The binder covers a largely helical surface of a bacterial YdeI/OmpD-like bacteriocin resistance protein, where a hydrophobic patch lies among acidic and basic side chains. The binder is a 125-residue nanobody, and both chains are numbered sequentially, without an antibody scheme. All structures and outcomes here are computational predictions; no binding was measured.

Target sequence: METNTSIPEDLQKLFDQKETAYKNFQSFSASSKRIILEWILKAKKTETREKRIVHTVELAERNIKANH

Starting binder: EVQLVESGGGLVQPGGSLRLSCAASGFTFRFYFMSWVRQAPGKGLEWIGRISPFDNTKYNPSLKSLVTISRDNSKNTLYLQMNSLRAEDTATYYCAREDPSKVDEDDYLEALGYWGQGTTVTVSS

Structure prediction before any mutation:
Amino acid sequence: METNTSIPEDLQKLFDQKETAYKNFQSFSASSKRIILEWILKAKKTETREKRIVHTVELAERNIKANH
Amino acid sequence: EVQLVESGGGLVQPGGSLRLSCAASGFTFRFYFMSWVRQAPGKGLEWIGRISPFDNTKYNPSLKSLVTISRDNSKNTLYLQMNSLRAEDTATYYCAREDPSKVDEDDYLEALGYWGQGTTVTVSS
């Protein structure tokens, strides 16, 4: 399944600083991206969301899927 | 190499104010959660607060009225403003960077992966 992910603006701001992470994330399968993005969206507190975003980008830099 | 260097410590009178700085290098500063931590002589570590990559702050409730954390991403510098200082605020103050892999860690101190050497603040007459 081709992925045309709706990367939220805050996550995109961090990907803008980490080009390798962005390219790796965009290469993940559509289902893997959906799992990660839904996990970020499920955060009820801003702090938890921000931690999940930073974690996602750092793992993606190493070609590793967050929340898997 | 991640490096964090605190400065601005020294002797201050009770009731005084002091701003500490932390110069960061070796990583993309604006990307990370940053914290301040202190250790009074003979005591354990006390987490002061943190600031997110989006400038959202959270503070130890017992210190919230006394401290303000800010960052200047253009200078790769973290700041701690302390006001109304008391003798009990005498401590070594540390700058620290969160380890992003510890996303589920509830202990603010256990989430920290890199530490500076500290700067000493003495509050005395």
């Amino acid at each position: 399944m081709e992925t045309n992910t709706s990367i939220p603006e805050d996550l995109q701001k961090l990907f803008d600083q980490k080009e390798t992470a962005y390219k790796n994330f965009q290469s993940f399968s559509a289902s893997s991206k959906r799992i990660i993005l839904e996990w970020i969206l499920k955060a009820k507190k801003t702090e938890t969301r921000e931690k999940r975003i930073v974690h996602t980008v750092e793992l993606a830099e190493r070609n590793i899927k967050a929340n898997h | 190499e991640v490096q964090l260097v605190e400065s601005g410590g020294g002797l201050v009178q009770p009731g005084g104010s002091l701003r500490l700085s932390c110069a960061a290098s070796g990583f993309t500063f604006r990307f990370y959660f940053m914290s301040w931590v202190r250790q009074a002589p003979g005591k354990g570590l006390e987490w002061i607060g943190r600031i997110s990559p989006f400038d959202n702050t959270k503070y130890n409730p017992s210190l919230k009225s006394l401290v303000t954390i800010s960052r200047d991403n253009s200078k790769n510098t973290l700041y701690l403003q302390m006001n109304s200082l008391r003798a009990e605020d005498t401590a070594t103050y540390y700058c620290a960077r969160e380890d992003p892999s510890k996303v589920d860690e509830d202990d603010y101190l256990e989430a920290l992966g890199y530490w500076g050497q500290g700067t000493t603040v003495t509050v005395s007459s």

Initially, the binder's CDR1 residues F31 and F33 meet target V54 and its neighbours. In CDR2, F54 rests against target D10, L14 and E50, S52 and N56 hydrogen-bond to target E50, and R50 and K58 form salt bridges with target E47. In CDR3, P100 and V103 lie beside target H55. Each variant carries binder substitutions made on the current lead, the best design so far, and is compared with it.

Swapping in A111L is predicted to make the nanobody a much stronger binder. Alanine at this CDR3 position has no consistent contact, whereas leucine grazes target K51. The backbones of binder V103 and E105 gain hydrogen bonds to that lysine, and binder Y32 gains one to target E58, so the benefit may be indirect, through loop positioning. This variant becomes the current lead.

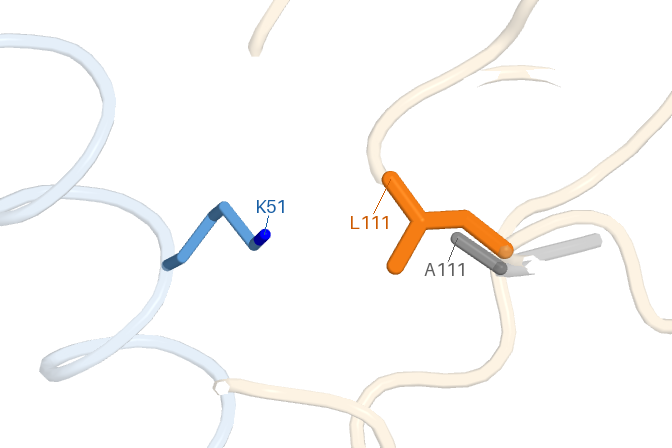
A111L beside target K51, with the old side chain in gray, the new in orange and target residues in blue. In every panel, a dashed line is a polar contact in that particular model; the text counts only contacts that most of the models share.

As a variant of the current lead, F33I is modelled as about equally effective. Isoleucine keeps the CDR1 ring's contacts with target E50, K51 and V54, while contacts elsewhere are both gained and lost. Hydrophobic bulk seems sufficient here, without aromaticity. The lead keeps F33.

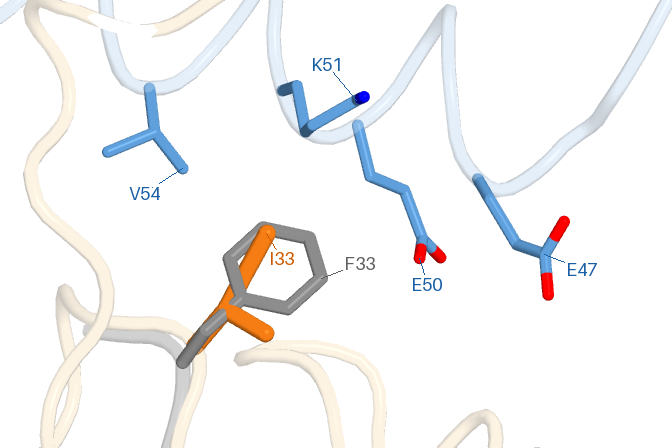
F33I with target E47, E50, K51 and V54.

Y32H, in CDR1, is expected to give a far worse binder. Tyrosine hydrogen-bonds to target E58, and with histidine the complex cannot be placed reliably. The shorter side chain may fail to reach the carboxylate. Tyrosine stays.

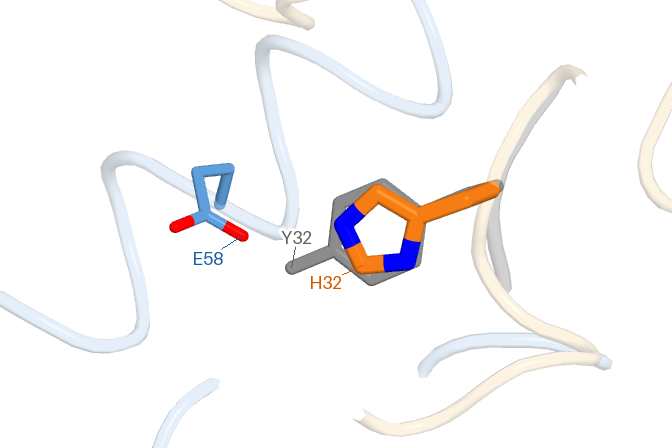
Y32H with target E58.

The F54R variant is predicted to bind far less tightly than the current lead. The CDR2 phenylalanine lies against target D10, L14 and E50; arginine yields no dependable binding geometry. Despite the nearby acids, this site probably prefers a nonpolar ring against the leucine, and F54 is kept.

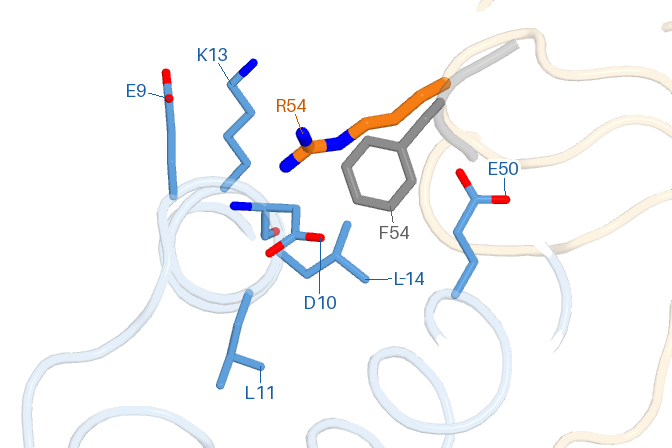
F54R laid onto the lead's pose, with target D10, K13, L14 and E50.

Predicted affinity for R50K with L111H is severely compromised. In CDR2, lysine preserves arginine's salt bridge to target E47, but histidine in CDR3 loses leucine's light contact with target K51. Binder P53 and P100 also leave target V54, and binder V103 leaves target W39. Looser packing may explain the decline, though neither substitution can be blamed alone. Both are dropped.

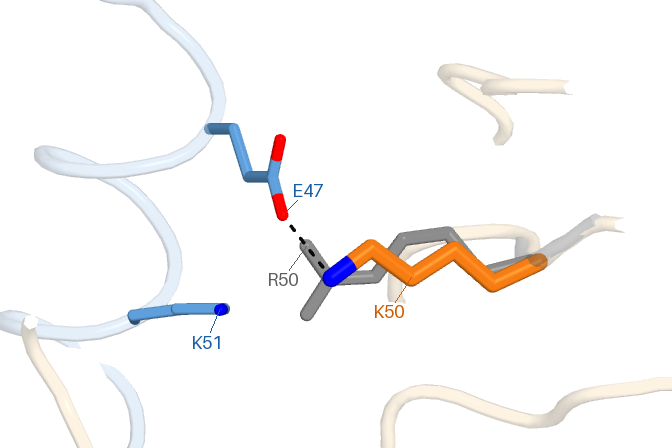
R50K with target E47 and K51.

The computed consequence of V103K is greatly weakened binding. This CDR3 valine nestles among target W39, K51, R52 and H55, and the lysine variant has no trustworthy pose. An added positive charge is plausibly repelled by these basic surroundings. Valine remains.

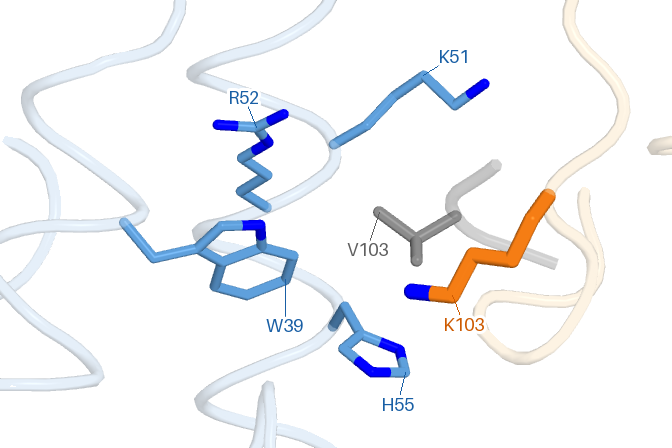
V103K laid onto the lead's pose, with target W39, K51, R52 and H55.

Swapping in F31T is expected to produce a stronger binder. Threonine retains this CDR1 position's contacts with target L14 and K18, gives up V54, V57 and E58, and adds Q17. Binder T28 and Y32 now also engage target K18, and binder N56 settles against target E50. A smaller side chain may let the loop sit closer to the lysine. F31T is carried forward.

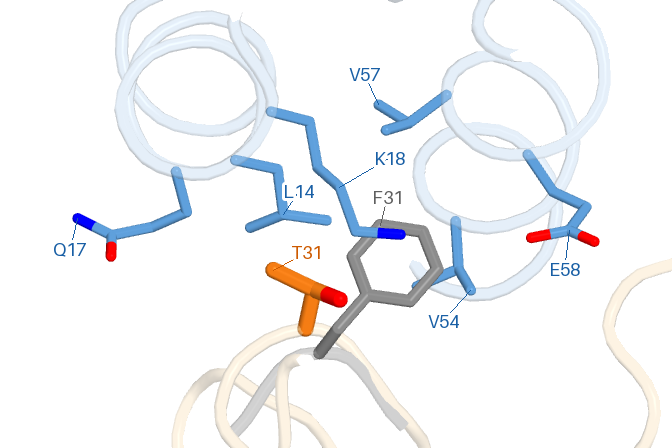
F31T with target L14, Q17, K18, V54, V57 and E58.

Relative to the current lead, S52W is a far weaker binder in the prediction. The CDR2 serine hydrogen-bonds to target E50, whereas tryptophan leaves the docking uncertain. Its large ring probably crowds a site suited to a small hydroxyl group. Serine is retained.

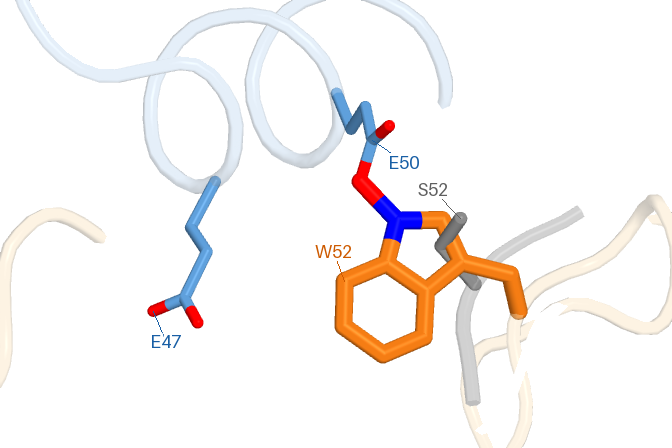
S52W with target E47 and E50.

V103H with Y108N, both in CDR3, is predicted to be a roughly neutral change. Of valine's target partners, histidine keeps only H55, and asparagine loses tyrosine's hydrogen bond to target E47. A new salt bridge from binder E98 to target K51 may compensate, although binder D107 approaches the like-charged target E47. Neither substitution is adopted.

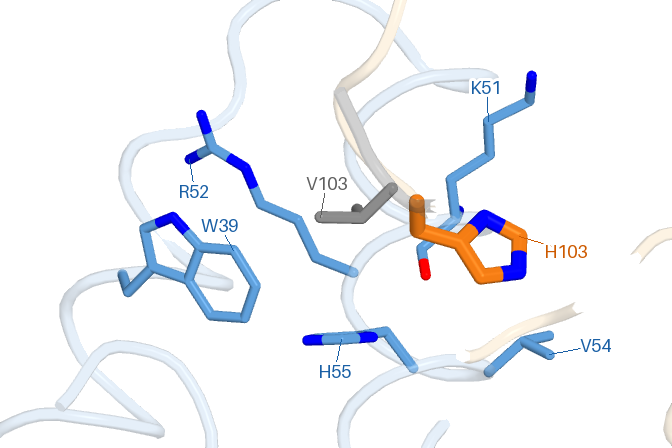
V103H with target W39, K51, R52, V54 and H55.

The V103W variant is modelled as binding less tightly than the current lead. Tryptophan still touches target W39, R52 and H55 and keeps the backbone hydrogen bond to K51, but no longer packs against that lysine. The indole may be too bulky to fit as well, and the lead is unchanged.

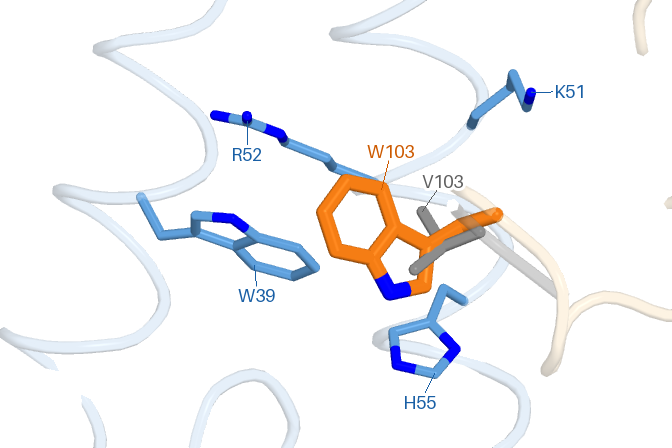
V103W with target W39, K51, R52 and H55.

Computed affinity for P53S with L111Y falls sharply. In the lead, the CDR2 proline rests on target V54 and the CDR3 leucine brushes target K51; the variant has no reliable placement. Lost proline rigidity or added bulk at binder position 111 could be responsible, but the pair does not separate them. Both are discarded.

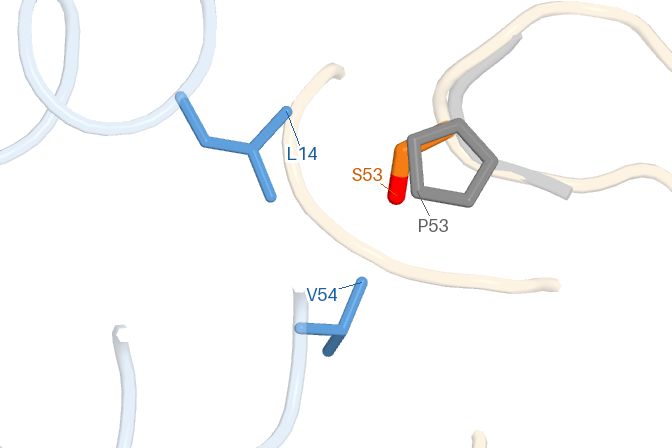
P53S with target L14 and V54.

The predicted consequence of V103T is essentially preserved binding. Threonine contacts only target H55, and binder E105 loses its backbone hydrogen bond to target K51. The contacts do not explain this tolerance, though threonine shares valine's compact, branched shape. The lead keeps valine.

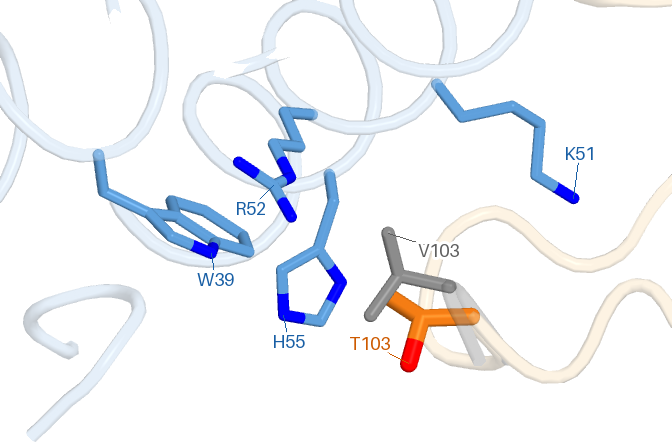
V103T with target W39, K51, R52 and H55.

Swapping in S52Y and F54R is expected to leave a much weaker binder. The lead's serine hydrogen-bonds to target E50 and its phenylalanine contacts target D10, K13, L14 and E50, but no credible arrangement emerges for the variant. This agrees with F54R alone and with the earlier bulky replacement of the serine. CDR2 stays as it is.

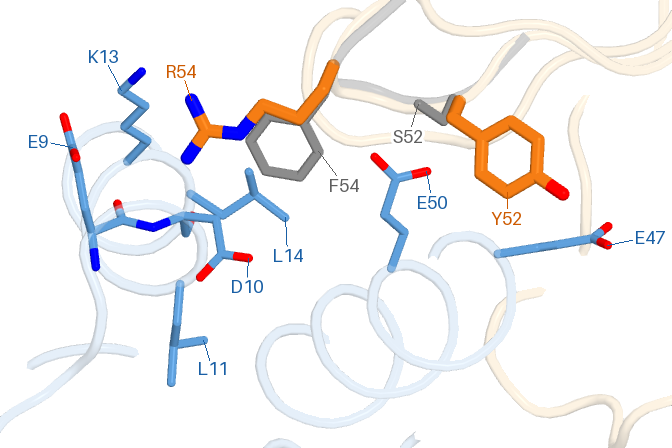
S52Y and F54R laid onto the lead's pose, with target D10, K13, L14, E47 and E50.

As a variant of the current lead, F33K is predicted to be a far weaker binder. Phenylalanine lies across target E50, K51 and V54, while lysine leaves the binding mode unresolved. Since isoleucine is tolerated, the likely difficulty is placing a positive charge beside the target's valine and lysine. F33 stays.

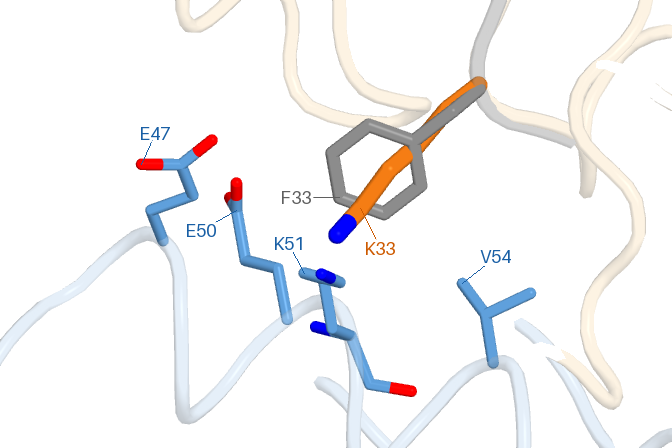
F33K laid onto the lead's pose, with target E47, E50, K51 and V54.

R30K with T31V, both in CDR1, is expected to give a better binder. Lysine contacts target Q17 as arginine does, and valine keeps threonine's contacts with target L14, Q17 and K18, while binder Y32 loses its hydrogen bond to K18. These contacts do not account for the gain, although valine may suit the target leucine better. The pair enters the lead together.

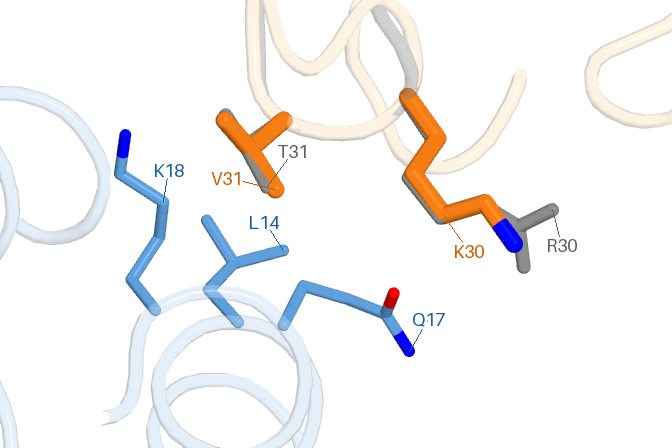
R30K and T31V with target L14, Q17 and K18.

The P100Y variant is computed to bind much less tightly than the current lead. The CDR3 proline sits against target V54 and E58, with a backbone hydrogen bond to H55. Tyrosine exchanges all of these for target L59, and binder V31 loses touch with target K18. The large ring probably displaces the loop, and it is not kept.

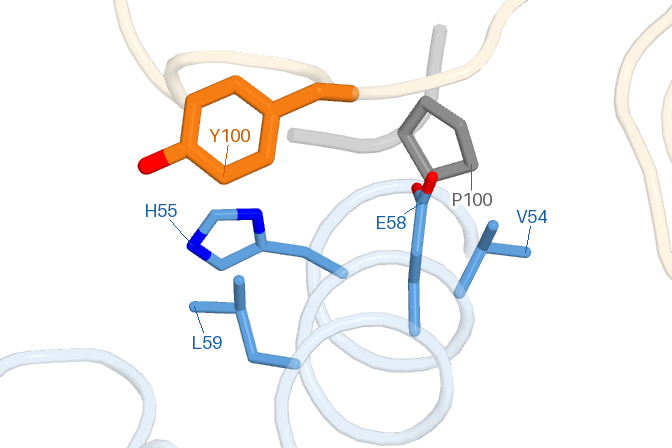
P100Y with target V54, H55, E58 and L59.

Predicted affinity for the combination of K30T, P100A, Y108D and L111A is improved. In CDR1, T30 replaces packing against target Q17 with a hydrogen bond. In CDR3, A100 keeps target H55 and E58 but not V54, while D108 and A111 give up marginal contacts with target E47 and K51, respectively. Binder E98 gains a salt bridge to target K51, and binder Y32 and F33 gain packing against target E58 and E47. Binder K58 loses its salt bridge, and binder V103 and E105 lose their backbone bonds to target K51. No single substitution can be credited, but L111 appears dispensable in this setting. All four are carried forward.

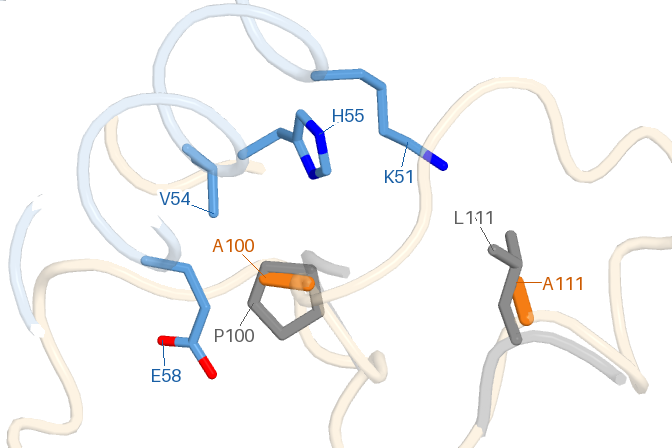
P100A and L111A with target K51, V54, H55 and E58.

The modelled consequence of S52L is greatly weakened binding. Leucine cannot reproduce serine's side-chain hydrogen bond to target E50, and the variant's position on the target is uncertain. As with tryptophan, bulk beside the carboxylate seems poorly tolerated. Serine stays.

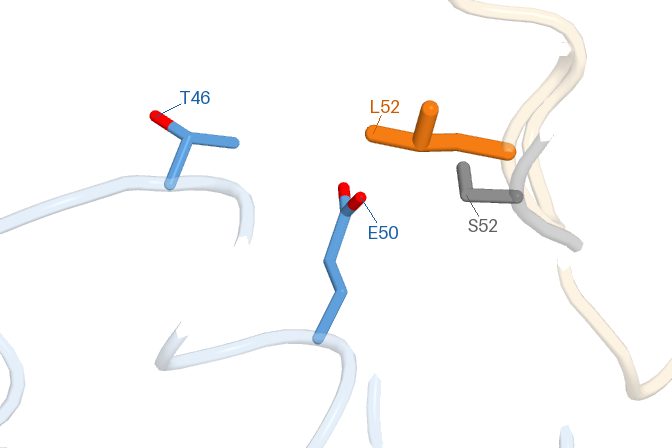
S52L with target T46 and E50.

Swapping in N56T is predicted to leave a roughly equivalent binder. Threonine keeps this CDR2 position's hydrogen bond to target E50 but not its packing there, and binder K58 gains contact with target E47. Either small polar residue appears adequate, and the lead retains N56.

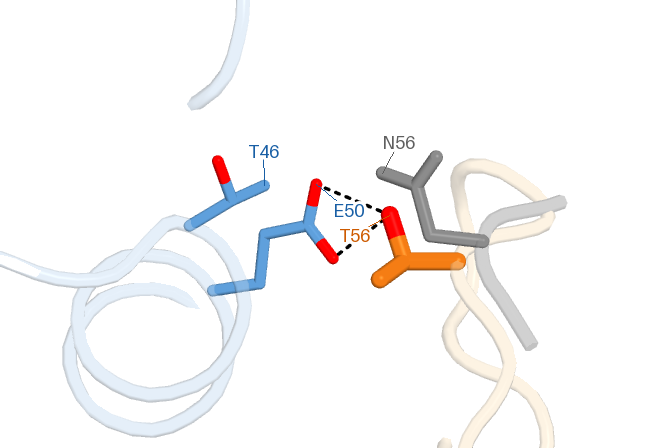
N56T with target T46 and E50.

The best design overall is the lead formed by K30T, P100A, Y108D and L111A. Its net differences from the start are R30T, F31V, P100A and Y108D. It is predicted to bind far better than the starting nanobody, with a confidently modelled interface.

Final binder: EVQLVESGGGLVQPGGSLRLSCAASGFTFTVYFMSWVRQAPGKGLEWIGRISPFDNTKYNPSLKSLVTISRDNSKNTLYLQMNSLRAEDTATYYCAREDASKVDEDDDLEALGYWGQGTTVTVSS

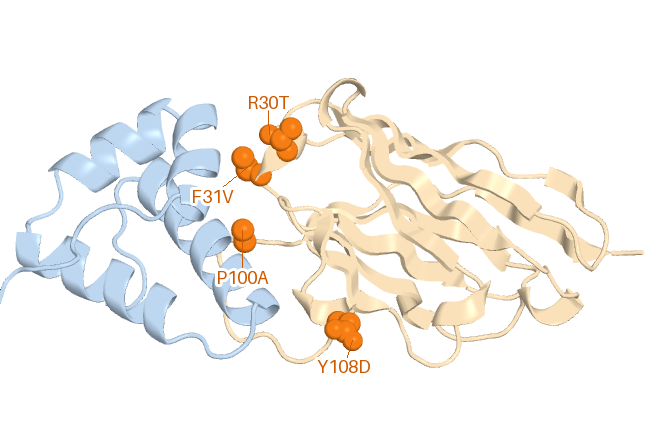
The final complex, with the target in pale blue, the binder in pale orange and side chains that differ from the start as orange spheres.

For this target, the predictions favor hydrophobic packing bordered by polar partners for its charged residues. Binder position 33 suits phenylalanine or isoleucine over target V54, and F54 supplies a ring against target L14. Binder Y32 hydrogen-bonds to target E58, while S52 and a small polar residue at 56 serve target E50. Binder R50 and E98 pair with target E47 and K51. Compact side chains are favored elsewhere on the binder: threonine or valine at 31, proline or alanine at 100, and valine or threonine at 103. The predictions argue against positive charge at binder positions 33, 54 and 103, large side chains at 52 and 100, tryptophan at 103, and histidine in place of Y32.